# Antibody Fv changes against a clostridial SCP2 domain

The binder covers a patch of strands, loops and a short stretch of helix on an SCP2 sterol-binding domain-containing protein from Clostridia. All structures and binding effects here are computational estimates, untested by experiment.

Target sequence: MTYEQVVAKVKAKFADADASSIEGTQAIQINLEGKNVEGIFYIEAKDGKVNVEPYDYHDNWATVTIAPTNLLKILDGKLDPAAAYAADKVVINGSADAVMRILKLAK

Starting Fv sequence: VH: QVQLVQSGPEVKKPGASVKVSCKASGYTFTNSPISWVRQAPGQGLEWLGWINPYNGKTNYAQKFQGRVTMTTDTSTSTASMELRSLRSDDTAVYYCARRIGYYDGTPGPGPGGRFDPWGQGTLVTVSS VL: DIQMTQSPVSLSASVGDRVTITCRASQSVEENLNWYQQKPGRAPKLLIYYADSLQTGGPSRFSGRGSETEFSLTISSLQPEDFATYYCQQYYELPITFGQGTKLEIK

In silico complex, binder last:
């Protein structure tokens, strides 16, 4: 699986996401770190929508470092994000609450 | 170049505590967790736990839960490990090591990561 | 906890020999396995990560393979400086665990 394939799968998980419960603009930056799959992208909740783009984010609420397989398991509902954080399957610098709020918007 | 330099050897009596320090240089200290691993004489390697210097989050091996405290001081780029209620079988060389992911100096993903580099080790001897 | 069992515990070989050390995990660790080399009186040194990736600056005679529960480290042509103890280490889940070590002696 390539970086581009991972980003495409994440985009699909948020394509119909409803971010109307999110006040203002909240964003997290994802640092993918896995064998032969690395790179960055952001997930932004803004104006009731979620945008996923392969760029740096300047005012992100958190930076998340995670293996692509664990990210996809979380988005598929196969791994609880709070449990993953407690077990250090994900490293979060910044607001862990913002990470949980945004990831729960995935369908 | 990335370096981890540890405090000098310690001799302690059973029941005492020991604090080993580890000063990091050559990278952004808050970007990578610091792991602690020990090695009893002639024995293998045993992980004690790690600490994320960004927020102080720790994860300790169950065997040491309640006896170990890991801390950081970001102003001096120093990690410390305190082991309490020492016993003779705590005699070992204690290593700090930077936990890294795929990119050098970036926090490692998942429950673990690889350790690179290691400090030079600190011998702690516990005898009556 | 995931137990890591190395085989053999020790071995002797001659310069130029091909040497293989194995590491077995008590449950799947995927490819989350590292190898370290430790010379007497020194700290361990990272040699292989992600099961088969050689650390930058490491000698090309070292190679790793395996996945899930079965892993091996191979030295294709043993050199005098390869006298050391070798440890495998899983990082699939906490606690981090190491194999018991394989001491390589050169005849």
């Amino acid at each position: 699986m390539t970086y581009e394939q991972v980003v495409a799968k994440v985009k699909a998980k948020f394509a119909d996401a409803d971010a109307s419960s999110i006040e203002g603009t909240q964003a997290i930056q994802i640092n993918l770190e896995g064998k032969n799959v690395e790179g960055i992208f952001y997930i932004e909740a803004k104006d009731g929508k979620v945008n996923v783009e392969p760029y740096d984010y300047h005012d992100n609420w958190a930076t998340v470092t995670i293996a692509p397989t664990n990210l996809l398991k979380i988005l598929d509902g196969k791994l609880d994000p709070a449990a993953a954080y407690a077990a250090d399957k994900v490293v979060i610098n910044g607001s862990a609450d913002a990470v949980m709020r945004i990831l729960k918007l995935a369908k | 170049q990335v370096q981890l330099v540890q405090s000098g050897p310690e001799v302690k009596k059973p029941g005492a505590s020991v604090k080993v320090s580890c000063k990091a240089s050559g990278y952004t200290f808050t970007n990578s967790p610091i792991s602690w691993v020990r090695q009893a004489p002639g024995q293998g390697l045993e992980w004690l736990g790690w600490i994320n210097p960004y927020n102080g989050k720790t994860n300790y091996a169950q065997k040491f839960q309640g006896r170990v405290t890991m801390t950081t001081d970001t102003s001096t780029s120093t990690a410390s490990m305190e082991l309490r209620s020492l016993r003779s079988d705590d005699t070992a060389v204690y290593y700090c090591a930077r936990r890294i992911g795929y990119y050098d100096g970036t926090p490692g993903p998942g429950p673990g990561g690889r350790f690179d580099p290691w400090g030079q080790g600190t011998l702690v001897t516990v005898s009556s | 906890d995931i137990q890591m069992t190395q085989s053999p515990v020790s071995l002797s070989a001659s310069v130029g020999d091909r040497v293989t050390i194995t590491c077995r995990a008590s449950q799947s660790v995927e490819e989350n396995l590292n190898w370290y080399q430790q010379k007497p009186g020194r700290a361990p040194k990272l040699l292989i990560y992600y099961a088969d990736s050689l650390q930058t600056g490491g000698p090309s005679r070292f190679s790793g393979r395996g996945s899930e529960t079965e892993f091996s480290l191979t030295i294709s042509s043993l050199q005098p400086e390869d006298f050391a103890t070798y440890y495998c280490q899983q990082y699939y889940e906490l606690p981090i665990t190491f194999g018991q070590g394989t001491k390589l002696e050169i005849k």

Numbering is sequential along each chain. Initially, heavy-chain CDR-H2 meets target Y85, A86, D88 and N93, CDR-H3 reaches target E33, E38 and K89, and the light chain surrounds target K35. Each mutant is built on and compared with the baseline, the best design so far.

## 1. Heavy-chain Y102→L

Binding with Y102→L, in CDR-H3, is predicted to improve. Tyrosine makes a backbone hydrogen bond to target E33, whereas leucine rests against E33 and E38. Heavy-chain G112 gains a backbone bond to E33, P111 moves from target K89 to E33, and N52 gains a hydrogen bond to target N93. The smaller side chain may let the loop settle more favorably. This mutant becomes the baseline.

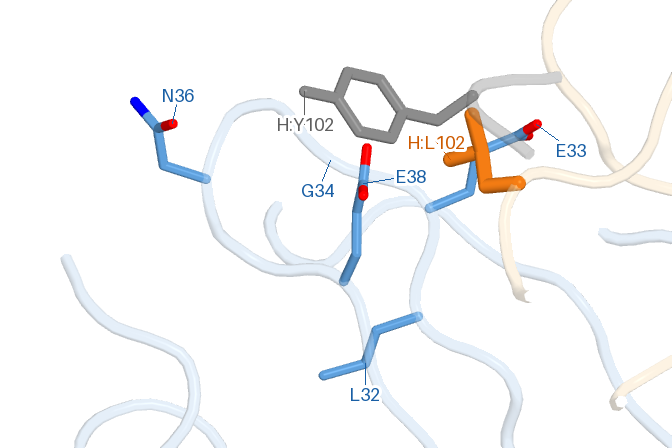
Heavy-chain Y102→L near target E33, G34 and E38, with the old side chain gray, the new one orange and target residues blue. In every panel, a dashed line is a polar contact in that particular model; the text goes by what most predictions agree on, which may be fewer bonds.

## 2. Heavy-chain N52→I

The model says N52→I, in CDR-H2, greatly weakens the interface. Asparagine hydrogen-bonds to target N93, which isoleucine's branched, nonpolar side chain cannot do. The mutant has no reliable pose, so blaming the lost bond is an inference. N52 stays.

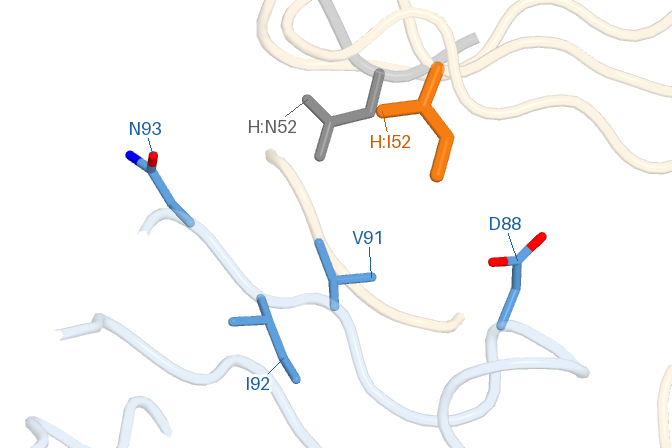
Heavy-chain N52→I near target D88, V91 and N93.

## 3. Heavy-chain N59→R

For N59→R, in CDR-H2, the prediction is a severe impairment. Asparagine hydrogen-bonds to target D88. Arginine offers a complementary charge but may be too long for the site, although the model cannot place the mutant well enough to tell. N59 is retained.

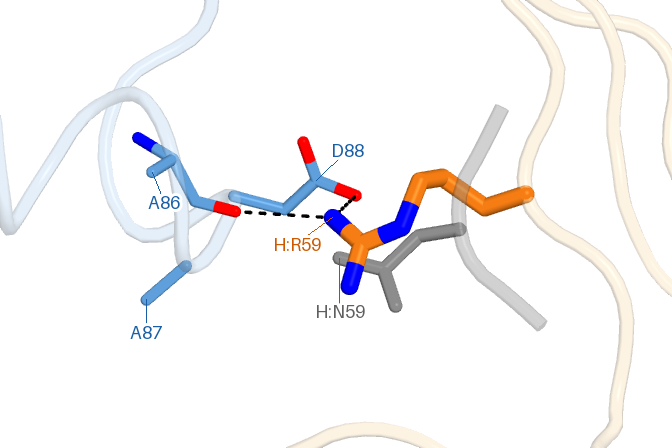
Heavy-chain N59→R near target A86, A87 and D88.

## 4. Heavy-chain P111→N

Should P111→N be made in CDR-H3, recognition of the target is expected to continue essentially unaltered. Proline lies against target E33, T65 and I66. Asparagine keeps T65, touches V91 and forms a backbone hydrogen bond to E33. The gains and losses appear to cancel, and the baseline keeps proline.

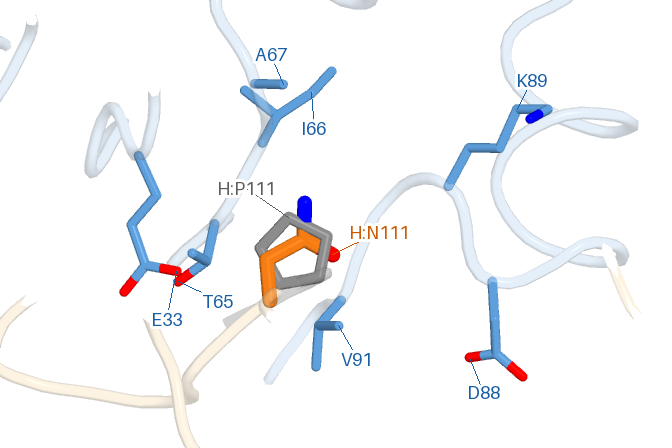
Heavy-chain P111→N near target E33, T65, I66 and V91.

## 5. Heavy-chain P109→A

The binder bearing P109→A, in CDR-H3, is predicted to hold the target better than the baseline. Proline contacts target V91 and N93 and makes a backbone hydrogen bond to T65, while alanine only grazes T65. These contacts do not explain the gain, though removing the ring may relieve a constraint on the loop. A109 is carried forward.

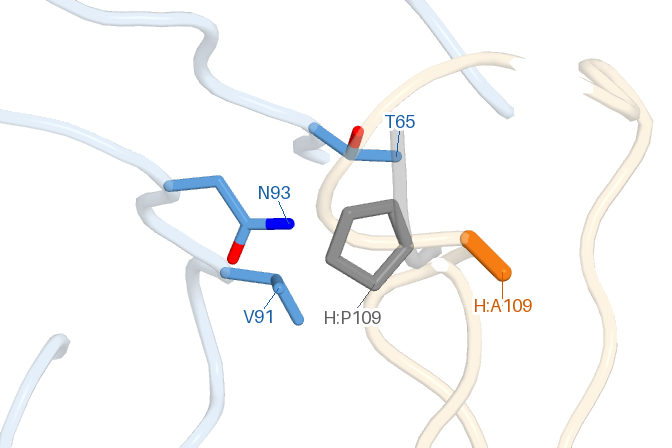
Heavy-chain P109→A near target T65, V91 and N93.

## 6. Heavy-chain Y54→R, N55→S, P107→A and G108→R

With Y54→R and N55→S in CDR-H2 and P107→A and G108→R in CDR-H3, predicted binding worsens sharply. In the baseline, Y54 covers target N93 and G94, N55 hydrogen-bonds to Y85, P107 brushes the surface around T65, and the G108 backbone bonds to T65. No dependable pose emerges for the mutant. The changes remove an aromatic ring, shorten a polar side chain and alter loop flexibility, but their effects cannot be separated. None is kept.

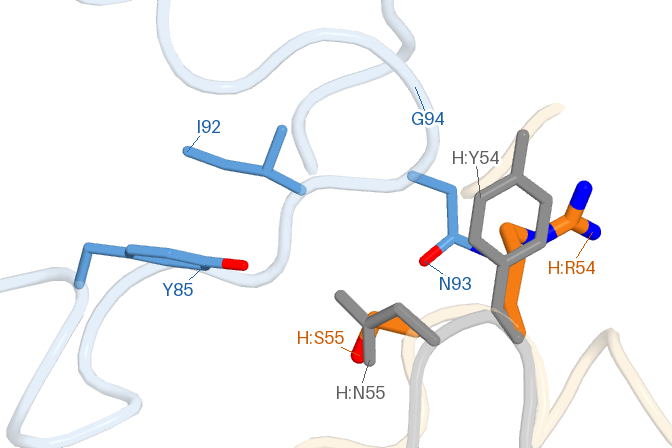
Heavy-chain Y54→R and N55→S near target Y85, N93 and G94, with the mutant laid onto the baseline pose.

## 7. Heavy-chain P33→F and K57→R, light-chain S53→K and L94→S

In the model, combining heavy-chain P33→F and K57→R with light-chain S53→K and L94→S strengthens the interface. In CDR-H1, F33 lies against target D88 and V91, where proline has no stable contact. In CDR-H2, R57 preserves lysine's salt bridge to D88 and its packing and backbone bond with Y85, but loses the bond to A86. Light-chain K53, in CDR-L2, newly touches target K35, while S94, in CDR-L3, gives up faint contacts with A87 and D88.

Heavy-chain P107 also settles onto target T65 and V91, and A109 gains a backbone bond to E33 as P111 leaves it. Added packing may account for the improvement, but no change can be credited alone. All four enter the baseline.

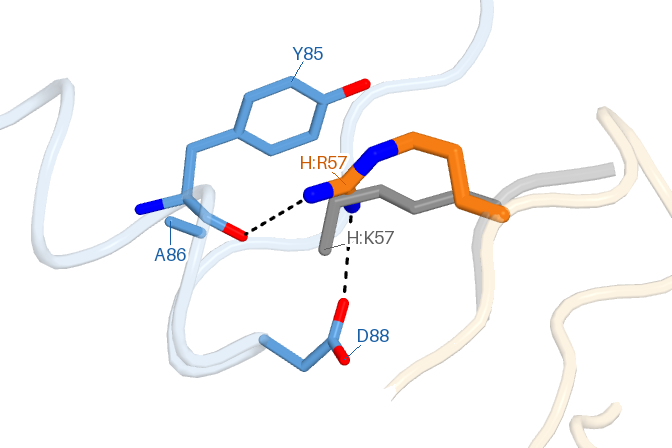
Heavy-chain K57→R near target Y85, A86 and D88.

## 8. Heavy-chain L102→R

The computed verdict on L102→R is a probable impairment. In this baseline, leucine touches target G34 and makes a backbone bond to E33. Arginine lies against E33 and forms a salt bridge with E38, but the pose shifts and heavy-chain Y103 loses its hydrogen bonds to the backbone of target G34, N36 and V37. The new charge pair apparently does not repay that loss. L102 stays.

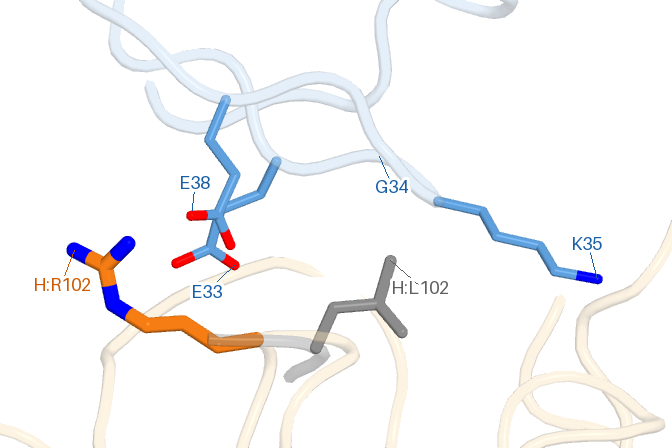
Heavy-chain L102→R near target E33, G34 and E38.

## 9. Heavy-chain L102→F, Y103→R and P107→K, light-chain E93→N

If heavy-chain L102→F, Y103→R and P107→K are made with light-chain E93→N, recognition is expected to deteriorate. F102 extends its contacts to target K35, and light-chain N93, in CDR-L3, turns a faint contact with target K89 into a hydrogen bond. However, R103 retains only E33 from tyrosine's broad footprint, K107 trades T65 and V91 for T63, and A109 loses its hold on E33, T65 and V91. These CDR-H3 losses plausibly outweigh the gains, and the set is dropped.

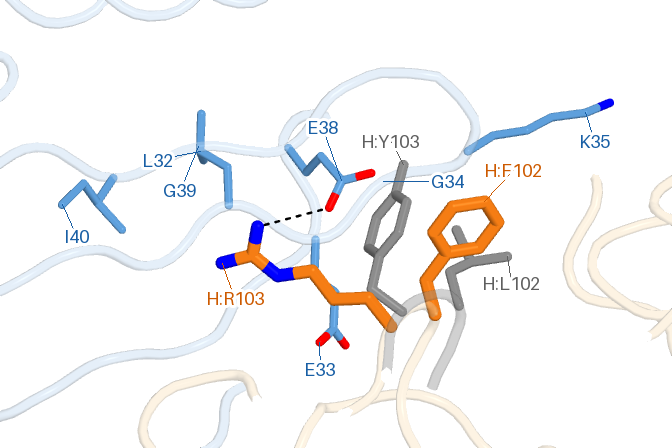
Heavy-chain Y103→R and L102→F near target E33, G34, K35 and E38.

## 10. Heavy-chain Y103→R

The binder bearing Y103→R alone is predicted to grip the target less well than the baseline. Tyrosine lies across target E33, G34, V37 and E38 and hydrogen-bonds to the backbone of G34, N36 and V37. Arginine merely contacts E38. Despite the nearby acids, a flat ring with a hydroxyl seems to suit this site better than a flexible cation. Y103 is retained.

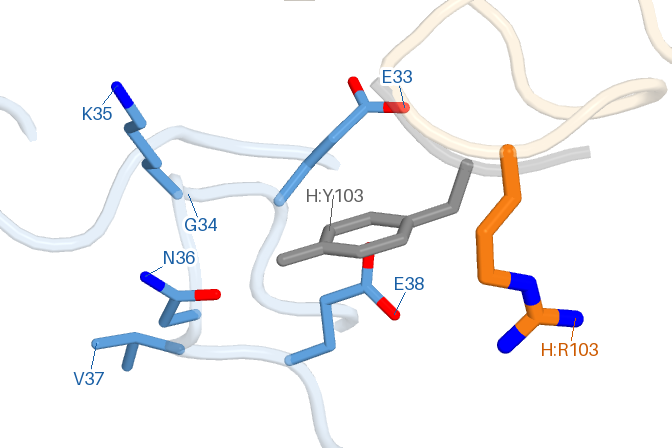
Heavy-chain Y103→R near target G34, N36, V37 and E38.

## 11. Heavy-chain R99→G, L102→F, G110→Y and P111→L

Modeled binding with R99→G, L102→F, G110→Y and P111→L, all in CDR-H3, worsens greatly. In the baseline, R99 skims target D88 and V91, L102 engages E33 and G34, G110 lightly meets E33 and A67, and P111 rests on A67. The mutant's placement is too uncertain to read contacts. Moving this much bulk and flexibility may reshape the loop, but no single cause is isolated. The baseline stands.

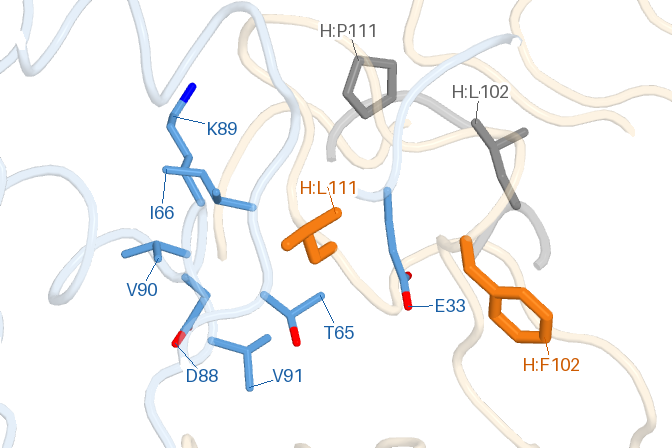
Heavy-chain L102→F and P111→L near target E33, T65, K89 and V91.

## 12. Light-chain Y50→D

The model says Y50→D, in CDR-L2, substantially weakens the interface. Tyrosine lies against target K35, which already forms salt bridges with light-chain E31 and D52. Aspartate removes the aromatic surface and may crowd negative charge together, though no trustworthy pose confirms this. Y50 stays.

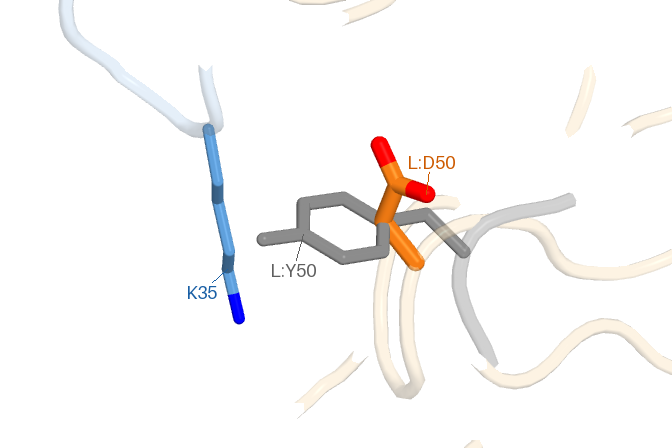
Light-chain Y50→D near target K35.

## 13. Heavy-chain L102→H

For L102→H, the model indicates a probable impairment. Histidine only grazes target E33 and G34, losing leucine's backbone bond. Heavy-chain T106 also loses its hydrogen bond to E33, and P107 leaves T65 and V91. New contacts from P111 to target T65 and I66, and from light-chain E30 to target T69, apparently fail to compensate. Leucine remains.

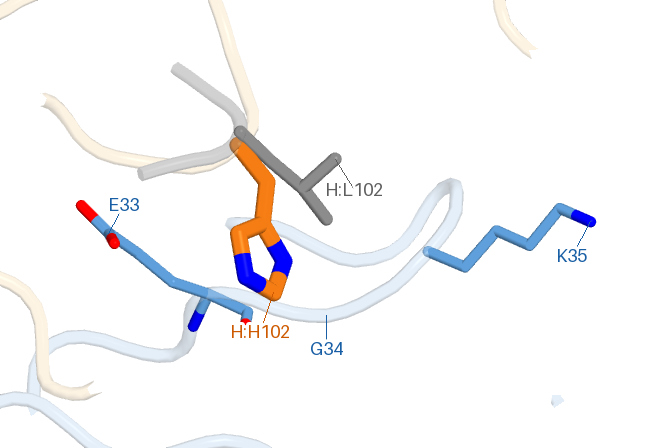
Heavy-chain L102→H near target E33, G34 and K35.

## 14. Heavy-chain L102→Y

Should L102→Y restore the starting residue, recognition is predicted to deteriorate. Tyrosine keeps the backbone bond to target E33 and touches E33, G34 and K35, while heavy-chain P111 loses A67. The contacts do not clearly explain the decline, but it agrees with mutant 1 in favoring leucine, which is kept.

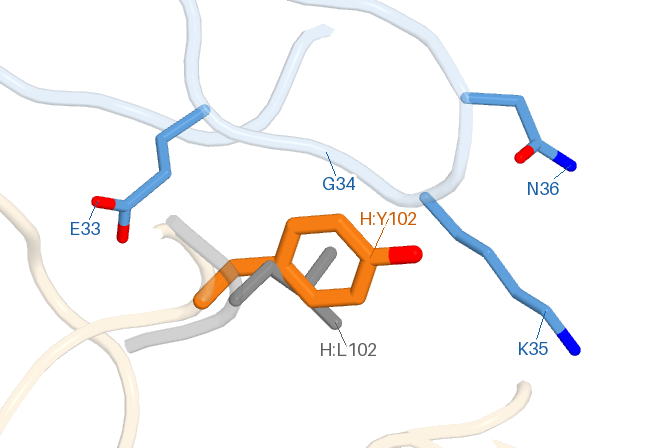
Heavy-chain L102→Y near target E33, G34 and K35.

## 15. Heavy-chain A109→T

The binder bearing A109→T is expected to attach less well than the baseline. Alanine now fits against target T65, V90 and V91 and makes a backbone bond to E33. Threonine retains only V91, although L102 gains contact with E33. Since alanine also outperforms proline, this position appears to favor a small side chain. A109 stays.

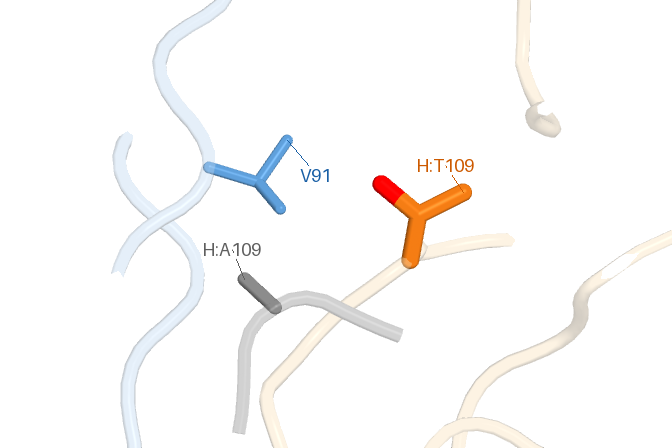
Heavy-chain A109→T near target V91, with the baseline binder laid onto the mutant's pose.

## Best design and target preferences

Mutant 7 is the best overall, carrying heavy-chain P33→F, K57→R, Y102→L and P109→A and light-chain S53→K and L94→S. Its predicted binding is far better than that of the starting Fv, with moderate confidence in the modeled interface.

Final sequence: VH: QVQLVQSGPEVKKPGASVKVSCKASGYTFTNSFISWVRQAPGQGLEWLGWINPYNGRTNYAQKFQGRVTMTTDTSTSTASMELRSLRSDDTAVYYCARRIGLYDGTPGAGPGGRFDPWGQGTLVTVSS VL: DIQMTQSPVSLSASVGDRVTITCRASQSVEENLNWYQQKPGRAPKLLIYYADKLQTGGPSRFSGRGSETEFSLTISSLQPEDFATYYCQQYYESPITFGQGTKLEIK

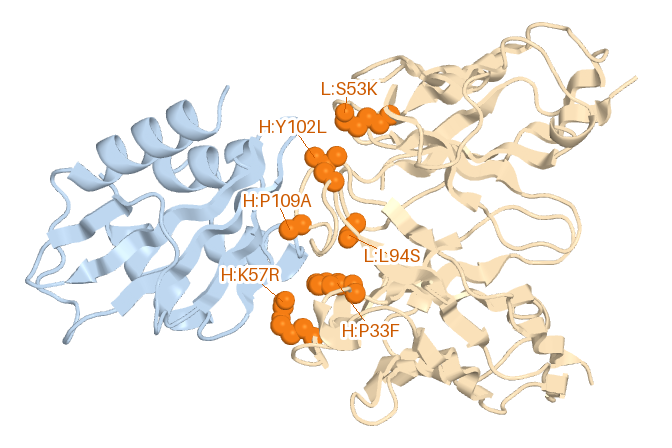
The whole final complex, with the target pale blue, the binder pale orange and side chains that differ from the start as orange spheres.

Along target E33 to E38, the predictions favor heavy-chain tyrosine at 103 for packing and bonds to the target backbone, beside leucine at 102 rather than tyrosine, histidine or arginine. They favor small alanine at heavy-chain 109, which joins P107 over target T65 and V91 and T106 in bonding to E33. Position 111 tolerates proline or asparagine in the background tested.

Around target Y85, D88 and N93, the favored design uses aromatic heavy-chain F33, W50 and Y54 and basic R57, though none is tested alone. Asparagine is preferred to isoleucine at heavy-chain 52 and to arginine at 59, even though neither asparagine is a prominent final contact. Target K35 is best served by aromatic light-chain Y50 flanked by acidic E31 and D52. Above all, the predictions disfavor replacing a well-fitted neutral residue with a charged one simply because an opposite charge lies nearby.